# Designing an antibody Fv against an acyl carrier protein

The target is an acyl carrier protein from uncultured Acetatifactor sp.: MKADDVCSKVIEILDAYMEGVEWDSIGHDAGLAEQGMDSMTFIQVVVDIEAQFDIEIPDEYLLAEKMGTIGRIVDVVCGLLDGSI

The starting antibody, with heavy (H:) and light (L:) chain residues numbered sequentially along each chain and prefixed to distinguish them from the target's, is: VH: EVQLLESGGGVVQPGGSLRLSCAASGFTFRRYIMNWVRQAPGRGLEWVSAILGGELFIYYADSVKGRFTISRDNSKNTLYLQMNSLRAEDTAVYYCAKNEVLESGGYYHLTIAYWGQGTLVTVSS VL: DIVMTQSPLSLPVTPGEPASISCRSSQSLLRGKRFNYLDWYLQKPGQSPQLLIYLASSRASGVPDRFSGSGSGTDFTLKISRVEAEDVGVYYCMQNLQFPFTFGQGTRLEIK

This is the structural model for those sequences.
């Protein structure tokens, strides 16, 4: 799956769980917590990502420093899909 | 088939301690949110605590914070609840409960879907 | 904490008649564009709770079509179109929008 396709799907998933975010205007390194993501929203997003991409995210990645931005989420998903992580 | 079997309940004096266990099978234990939910005799349900797969996110009801500790041993597929400084109001049946990933409208969500049979804790003065 | 308030607390019904149970939350359970984090459970006499409805309106596997859930935001309803004897028990709503998860007080449904 191409990185652009992963990014588009990740944003679609995030948009389903978060209100009031202008996804075109925030950078992919912007903190999602500052955009309103709490721990329950984070876990719901992770579960949806795992189901939609048919992947299993290792526990060590379930942290804001590993998955707290669009760019980091996309990197983790791409890494699991291509086997690099 | 998901199976959850609680144990470790019993009678204890106020201020005492008990450790509850929940043996889990039929699913990949480490991947799921596990919960303790309790029900005092003749009363409603009260969520007590939850723990996520890697033990990174642990949550408690205010009524038990500082006294109860949830933990899990993923190698043994077992959930635990260490209960210290027990009080009369902690008397209840304690249920082990598992979240499930359920689909709605093309999206996936977490819901408590499976419950054990419960174990009775009696704190008598 | 989100407070969940059920009405009525006791619901005697005649078999074959409809029943309706209300659940109100102290704050909106709607997250994102369409997800209401409200579940319904039935605890039959002597049994553990069982999931009936998730996300306000989705029936869990094996739940008969006579059960339906509706509502959004702070006001939710569980309806039973034709009550049967096997429906006796205590019905609970629960929010799972945020920790701590909280339940309503329960509605005891009995055959009169």
């Amino acid at each position: 799956m191409k990185a652009d396709d992963v990014c588009s799907k990740v944003i679609e998933i995030l948009d389903a769980y978060m209100e009031g975010v202008e996804w075109d205007s925030i950078g992919h390194d912007a903190g999602l917590a500052e955009q309103g993501m709490d721990s329950m929203t984070f876990i719901q997003v992770v579960v949806d990502i795992e189901a939609q991409f048919d992947i299993e995210i290792p526990d060590e990645y379930l942290l804001a420093e590993k998955m707290g931005t669009i760019g980091r989420i996309v990197d983790v998903v791409c890494g699991l899909l291509d086997g690099s992580i | 088939e998901v199976q959850l079997l609680e144990s470790g309940g019993g009678v204890v004096q106020p201020g005492g301690s008990l450790r509850l266990s929940c043996a889990a099978s039929g699913f990949t234990f480490r991947r799921y949110i596990m919960n303790w939910v309790r029900q005092a005799p003749g009363r409603g349900l009260e969520w007590v605590s939850a723990i996520l797969g890697g033990e990174l996110f642990i949550y408690y009801a205010d009524s038990v914070k500082g006294r109860f500790t949830i933990s899990r041993d993923n190698s043994k597929n077992t959930l635990y609840l260490q209960m210290n400084s027990l009080r009369a109001e902690d008397t209840a049946v304690y249920y082990c409960a598992k979240n499930e990933v359920l689909e709605s409208g093309g999206y996936y969500h977490l819901t408590i879907a499976y419950w054990g049979q419960g174990t009775l804790v009696t704190v008598s003065s | 904490d989100i407070v969940m308030t059920q009405s009525p607390l006791s619901l005697p019904v005649t078999p074959g008649e409809p029943a309706s149970i209300s659940c109100r939350s102290s704050q909106s359970l709607l997250r994102g564009k369409r997800f209401n984090y409200l579940d319904w459970y039935l605890q039959k006499p002597g049994q553990s709770p069982q999931l009936l409805i998730y996300l306000a309106s989705s029936r869990a596997s094996g739940v008969p079509d006579r059960f339906s859930g509706s509502g959004s935001g702070t006001d939710f309803t569980l309806k039973i179109s034709r009550v049967e004897a096997e429906d006796v028990g205590v019905y609970y709503c629960m929010q799972n929008l945020q920790f701590p998860f909280t339940f309503g007080q329960g509605t005891r449904l009995e055959i009169k």

Every structure and every effect on binding here is a computer prediction, not a measurement.

## H:Arg31 to Tyr

Here's the takeaway for H:Arg31 to Tyr: predicted binding deteriorates sharply. In the starting design, this CDR-H1 arginine forms salt bridges with Glu50 and Glu56 and hydrogen-bonds to the backbone of Ile57. The variant cannot be placed reliably on the target, but a neutral ring is probably a poor substitute for a positive charge between two acids.

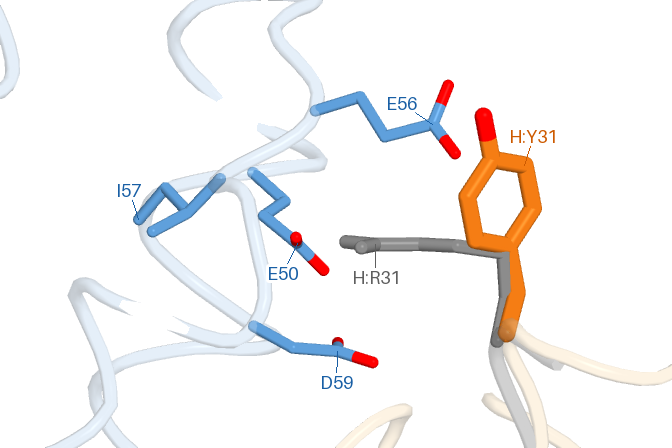
H:Arg31 to Tyr, overlaid on the earlier pose near Glu50, Glu56 and Ile57, with the old side chain gray, the new one orange and target residues blue. The close-ups each come from a single predicted structure, whose polar contacts are dashed; a bond that most other predictions lack is treated as absent in the text.

## H:Arg30 to Lys and L:Gly32 to Asp

We change the binder by H:Arg30 to Lys and L:Gly32 to Asp, and what follows is a severe predicted impairment. H:Arg30 normally pairs with Glu56, while L:Gly32, in CDR-L1, grazes Ala16 through Glu19. No dependable pose emerges. Lysine keeps the charge, whereas aspartate might repel Glu19, but we cannot separate their effects.

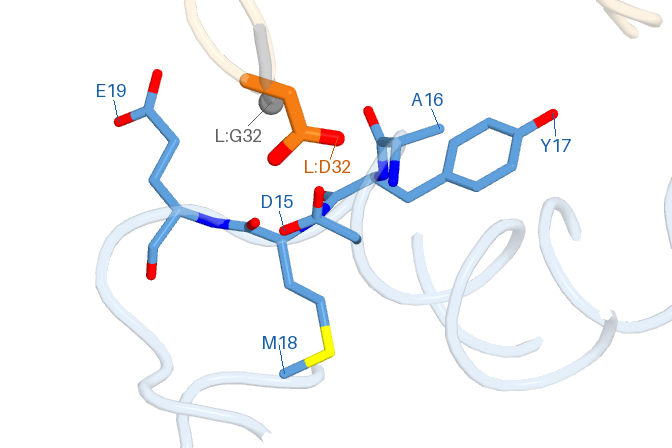
L:Gly32 to Asp, overlaid on the earlier pose beside Asp15 through Glu19.

## L:Arg31 to Tyr

Per the model, L:Arg31 to Tyr probably lowers affinity. This CDR-L1 arginine makes a salt bridge with Asp38, and it both hydrogen-bonds to and rests against Thr41. The tyrosine's position is uncertain, though losing the charge pair is a plausible cause.

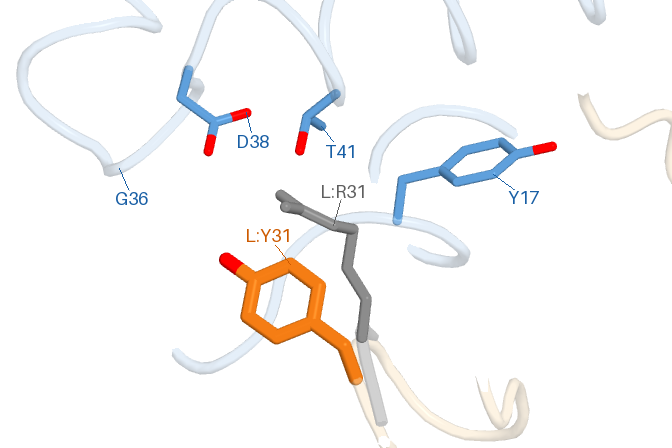
L:Arg31 to Tyr, with Tyr17, Asp38 and Thr41.

## L:Phe99 to Arg

With L:Phe99 to Arg, the binder is predicted to hold the target far less firmly. The CDR-L3 phenylalanine lies against Met40, and the variant finds no convincing fit. Acidic as this target is, a methionine likely wants a nonpolar neighbour rather than a charge.

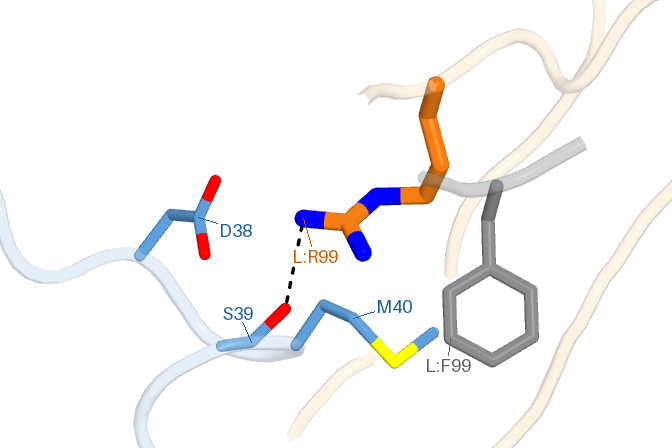
L:Phe99 to Arg, with Asp38, Ser39 and Met40.

## H:Arg31 to Ile

The takeaway for H:Arg31 to Ile is that predicted binding deteriorates. Isoleucine's side chain can supply neither the salt bridges to Glu50 and Glu56 nor the hydrogen bond to Ile57, and the pose is again unresolved. An aromatic and an aliphatic replacement both cost binding, which suggests that arginine's charge and reach matter here.

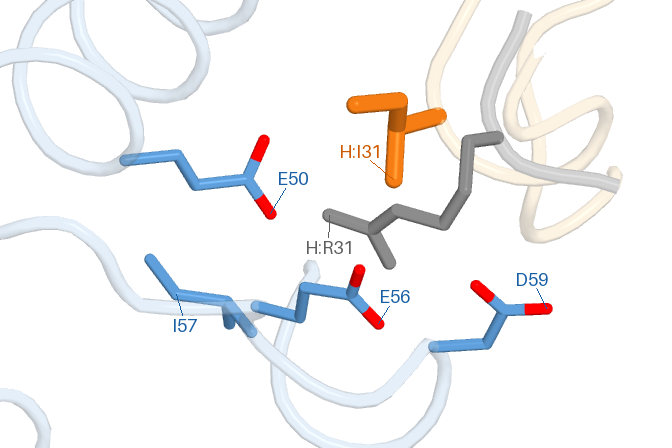
H:Arg31 to Ile, with Glu50, Glu56 and Ile57.

## H:Leu56 to Asp, H:Tyr107 to Pro and L:Gly32 to Leu

Now the binder takes H:Leu56 to Asp, H:Tyr107 to Pro and L:Gly32 to Leu, and the computed result is a major impairment. Beforehand, H:Leu56 in CDR-H2 touches Leu62 and Leu63, and H:Tyr107 in CDR-H3 touches Ala16. Aspartate brings charge to a greasy patch, proline constrains a loop, and leucine may crowd the glycine's spot. Without a trustworthy pose, any of them could be responsible.

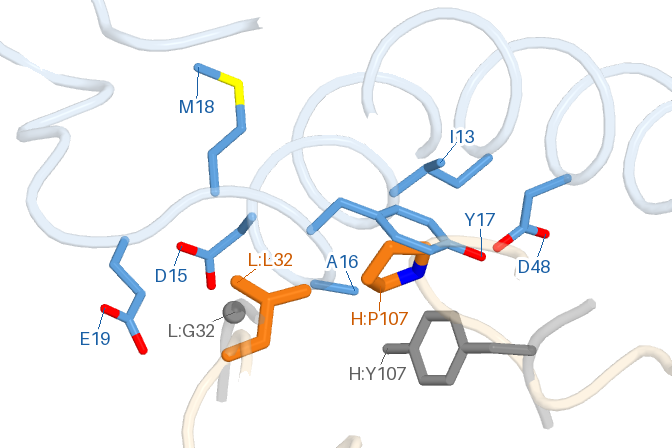
L:Gly32 to Leu and H:Tyr107 to Pro, overlaid on the earlier pose near Ala16, Tyr17 and Asp48.

## H:Arg31 to Tyr and H:Phe57 to Ser

According to the model, H:Arg31 to Tyr with H:Phe57 to Ser probably lowers affinity a great deal. Besides giving up the arginine's salt bridges, we remove a CDR-H2 ring that sits against Ser39, Phe42 and Ile43. The complex is not modelled reliably, and since the tyrosine alone is already very costly, we learn little about the serine.

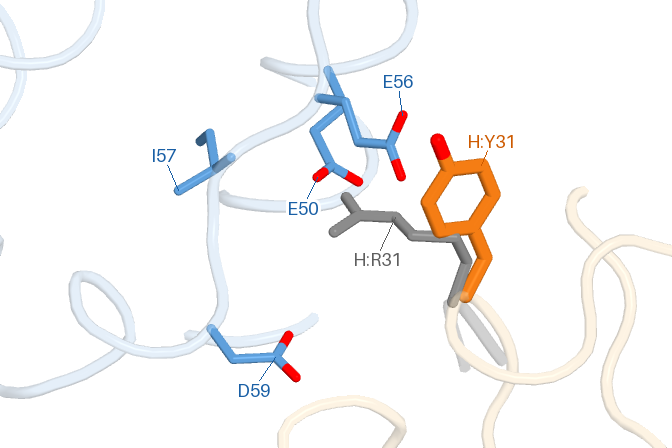
H:Arg31 to Tyr, overlaid on the earlier pose near Glu50, Glu56 and Asp59.

## H:Leu56 to Ile

With H:Leu56 to Ile, the binder is expected to hold the target about as firmly. Leucine contacts both Leu62 and Leu63, while isoleucine only brushes Leu62. Elsewhere, H:His109 loses its packing with Tyr17, and H:Leu110 its packing with Gln44. The original leucine contacts appear dispensable, but with nothing gained we keep the starting design.

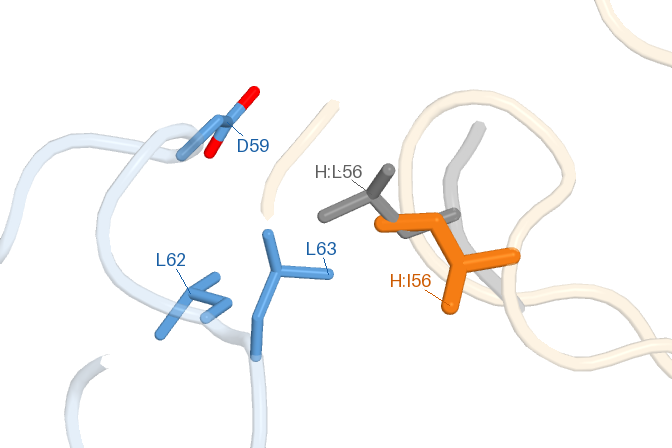
H:Leu56 to Ile, with Asp59, Leu62 and Leu63.

## H:Arg30 to Tyr

Here's the takeaway for H:Arg30 to Tyr: predicted binding holds steady. The salt bridge with Glu56 gives way to a hydrogen bond and packing against that same residue, while L:Tyr37 slips off Gln44. So this position, unlike its neighbour H:Arg31, seems able to manage without a charge. The replacement is not carried forward.

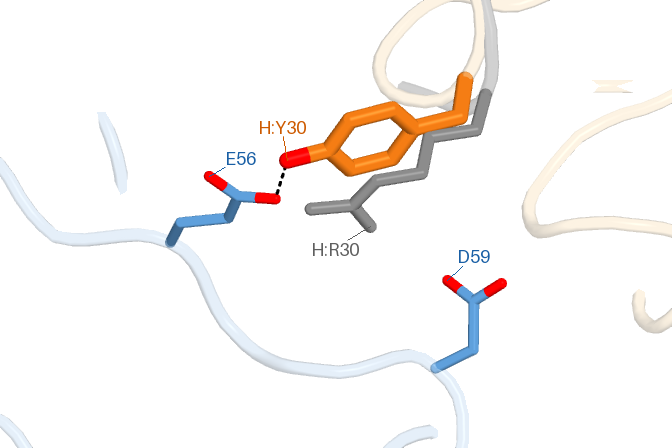
H:Arg30 to Tyr, with Glu56 and Asp59.

## H:Gly53 to Ile, H:Tyr107 to Val and L:Arg31 to Tyr

We alter the binder by H:Gly53 to Ile, H:Tyr107 to Val and L:Arg31 to Tyr, and the prediction is impaired binding. H:Gly53, in CDR-H2, starts out just within reach of Asp59, H:Tyr107 against Ala16, and L:Arg31 paired with Asp38. The new contacts are uncertain. The light-chain replacement is harmful by itself, so it may account for the result.

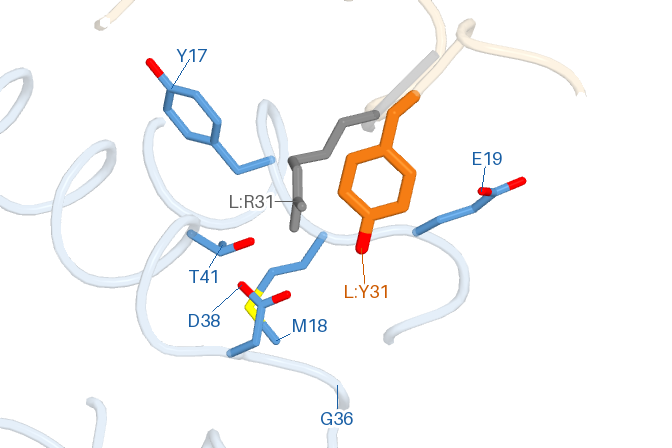
L:Arg31 to Tyr, with Tyr17, Glu19, Asp38 and Thr41.

## L:Lys33 to Ser

Per the model, L:Lys33 to Ser probably reduces affinity. This CDR-L1 lysine forms a salt bridge with Asp15. We have no firm pose for the variant, but short, neutral serine cannot reproduce that pairing, which likely explains the loss.

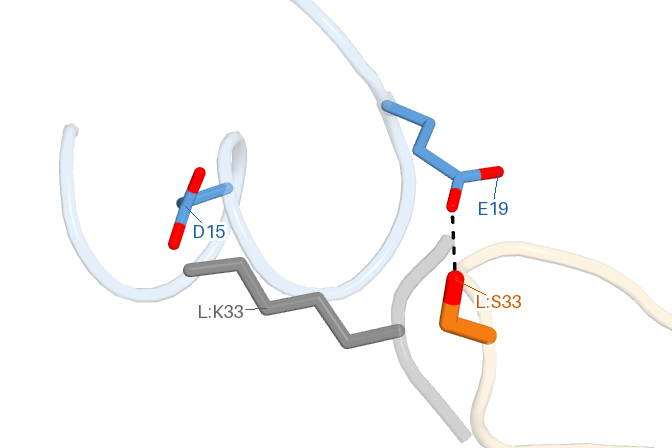
L:Lys33 to Ser, with Asp15 and Glu19.

## H:Arg30 to Lys, H:His109 to Ile and L:Gly32 to Phe

With H:Arg30 to Lys, H:His109 to Ile and L:Gly32 to Phe, the binder is predicted to grip less firmly. H:His109, in CDR-H3, leans on Tyr17 and hydrogen-bonds to Gln44, a bond isoleucine's side chain cannot make. Phenylalanine adds bulk near Tyr17, and lysine shortens the reach toward Glu56. The pose is too doubtful to tell us which matters.

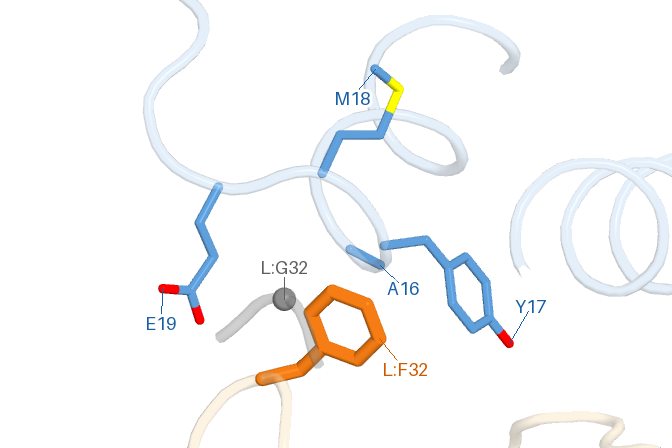
L:Gly32 to Phe, with Ala16, Tyr17, Met18 and Glu19.

## H:Leu56 to Thr, H:Leu110 to Thr and L:Leu97 to Val

The takeaway for H:Leu56 to Thr, H:Leu110 to Thr and L:Leu97 to Val is that predicted binding improves greatly. H:Thr56 gives up Leu63 but stays against Leu62 and adds a hydrogen bond to the backbone of Asp59. In CDR-H3, H:Thr110 no longer packs against Gln44, yet keeps its backbone hydrogen bond there and its contact with Val47. L:Val97, in CDR-L3, remains peripheral, near Asp38 and Met40.

Around them, H:Phe57 shifts from Ser39 to Leu62, H:Tyr59 trades its Ser39 hydrogen bond for packing with Ser39 and Ile43, and H:Arg31 lets go of Glu50. Smaller side chains may let the loops settle better, though no single replacement can claim the gain. All three carry forward in the best design so far.

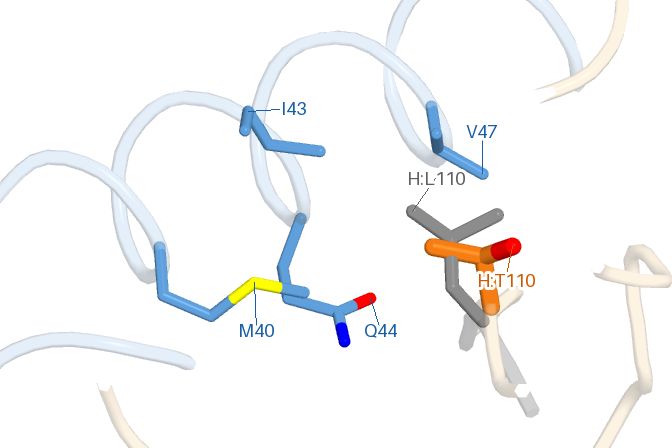
H:Leu110 to Thr, with Met40, Ile43, Gln44 and Val47.

## H:Tyr108 to Ala, L:Arg31 to Lys and L:Gly32 to Met

That binder is changed by H:Tyr108 to Ala, L:Arg31 to Lys and L:Gly32 to Met, and a large predicted impairment follows. H:Tyr108, in CDR-H3, lies across Asp48, Ala51 and Gln52, with backbone hydrogen bonds to Tyr17 and Asp48. Alanine retains only the bond to Tyr17. L:Arg31 is only loosely engaged in this background, as is its replacement, while L:Met32 gains packing along Ala16 through Glu19. Losing the tyrosine's broad footprint is a likely cause, although it is not isolated.

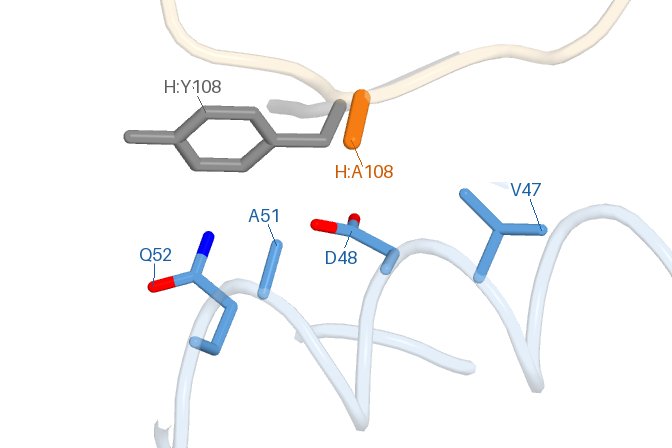
H:Tyr108 to Ala, with Val47, Asp48, Ala51 and Gln52.

## H:Gly53 to Lys

According to the model, H:Gly53 to Lys probably boosts affinity. Where glycine merely skims Asp59, lysine makes a salt bridge with Glu50 and a hydrogen bond to the backbone of Ile57, though L:Tyr37 loses contact with Tyr17. Recall that H:Arg31 no longer pairs with Glu50, so the lysine plausibly fills a vacancy. We keep it in the best design so far.

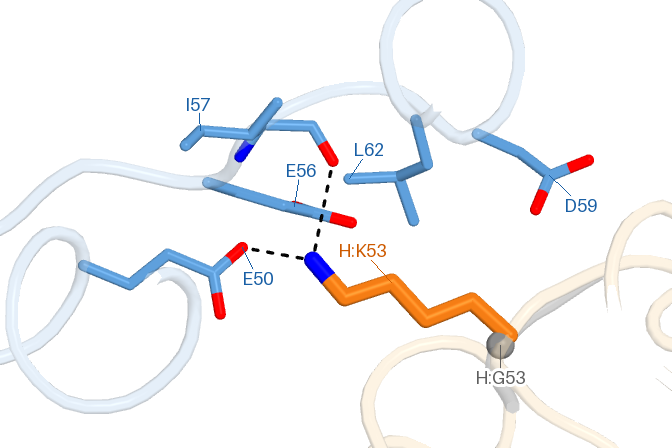
H:Gly53 to Lys, with Glu50, Glu56, Ile57 and Asp59.

## H:Leu52 to Phe and H:Tyr107 to His

With H:Leu52 to Phe and H:Tyr107 to His, the binder is predicted to hold the target more firmly. In CDR-H2, leucine reaches only Ile43, whereas phenylalanine spans Ile43, Val46 and Leu62. Histidine preserves the tyrosine's contacts with Ala16 and Asp48, adds Ile13, and hydrogen-bonds to Asp48. H:Ile33 and H:Lys53 also gain packing, while L:Phe35 leaves Ala16 and Tyr17, and H:His109 loses a hydrogen bond to Tyr17. Fuller hydrophobic coverage and the new polar bond could both help, and both replacements join the best design so far.

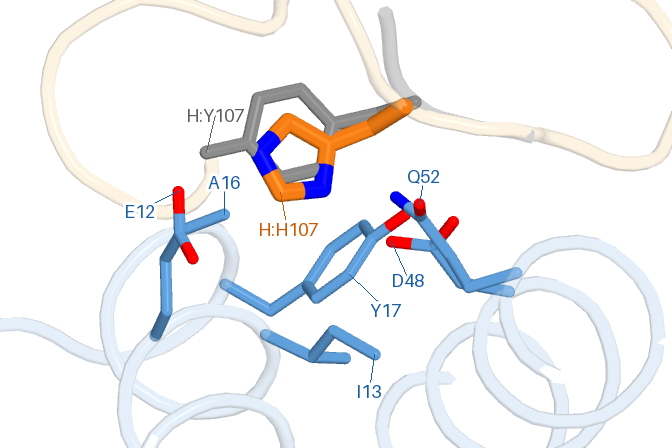
H:Tyr107 to His, with Ile13, Ala16 and Asp48.

## L:Gln98 to Phe

Here's the takeaway for L:Gln98 to Phe: predicted binding is essentially unchanged. In CDR-L3, glutamine grazes Met40, and phenylalanine instead grazes Asp38. L:Phe35 regains Tyr17 as H:Ile33 loses Ile43. The position seems too marginal for a ring to help, so glutamine stays.

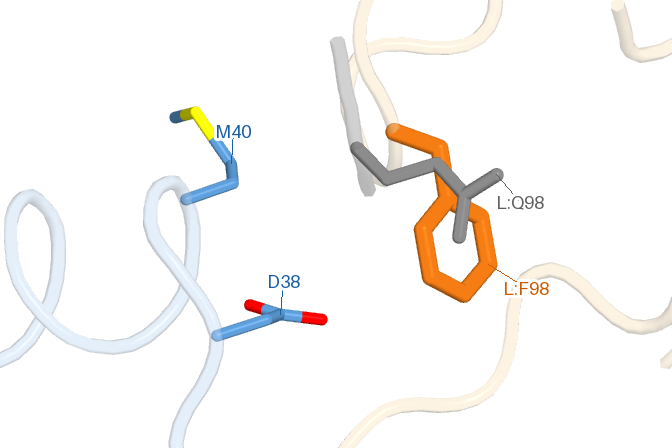
L:Gln98 to Phe, with Asp38 and Met40.

## L:Phe101 to Trp

We change the binder by L:Phe101 to Trp, and the computed result is no net effect. Either ring rests on Met40 from CDR-L3, so the larger one finds no new partner. Meanwhile, H:Ile33 loses Ile43 and H:Tyr59 loses a hydrogen bond to Ser39. We retain phenylalanine.

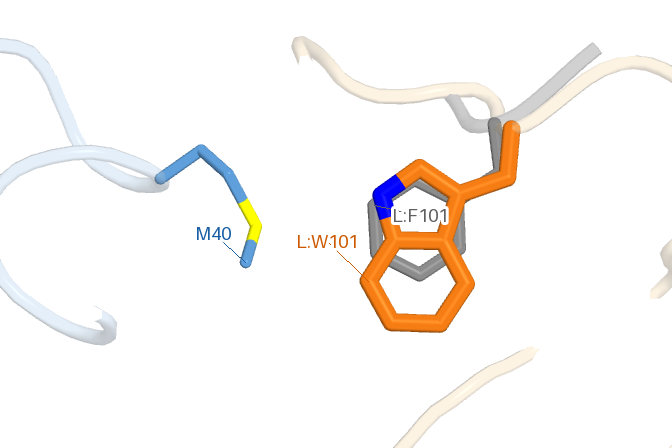
L:Phe101 to Trp, with Met40.

## What this target wants from a binder

The best design overall carries H:Leu52 to Phe, H:Gly53 to Lys, H:Leu56 to Thr, H:Tyr107 to His, H:Leu110 to Thr and L:Leu97 to Val. It has a confidently modelled interface and is predicted to bind far better than the starting design.

Its sequence is: VH: EVQLLESGGGVVQPGGSLRLSCAASGFTFRRYIMNWVRQAPGRGLEWVSAIFKGETFIYYADSVKGRFTISRDNSKNTLYLQMNSLRAEDTAVYYCAKNEVLESGGHYHTTIAYWGQGTLVTVSS VL: DIVMTQSPLSLPVTPGEPASISCRSSQSLLRGKRFNYLDWYLQKPGQSPQLLIYLASSRASGVPDRFSGSGSGTDFTLKISRVEAEDVGVYYCMQNVQFPFTFGQGTRLEIK

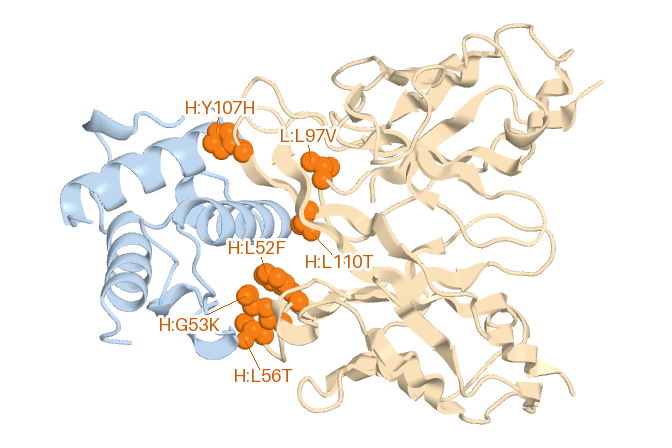
The whole final complex, with the target pale blue, the binder pale orange and the side chains that differ from the start as orange spheres.

The predictions favor long, positive side chains facing particular acids: H:Arg31 at Glu56, H:Lys53 at Glu50 and L:Arg31 at Asp38. L:Lys33 also matters, at least in the starting design, where it meets Asp15.

On the nonpolar surface they favor aromatic rings, with H:Phe52 and H:Phe57 covering Ile43 and Leu62, and L:Phe99 and L:Phe101 covering Met40. H:Tyr108 spreads over Asp48, Ala51 and Gln52. Alongside these, the favored combinations use compact polar residues: H:Thr56 bonding to Asp59, H:His107 bonding to Asp48, and H:Thr110 against Val47.

The predictions argue against neutralizing H:Arg31, L:Arg31 or L:Lys33, and against putting arginine at L:99. Be wary, too, of shrinking H:Tyr108 or replacing L:Gly32, whose backbone bonds to Tyr17 in the final complex, though those warnings rest only on combined replacements. Extra bulk at L:98 or L:101 brings no predicted benefit.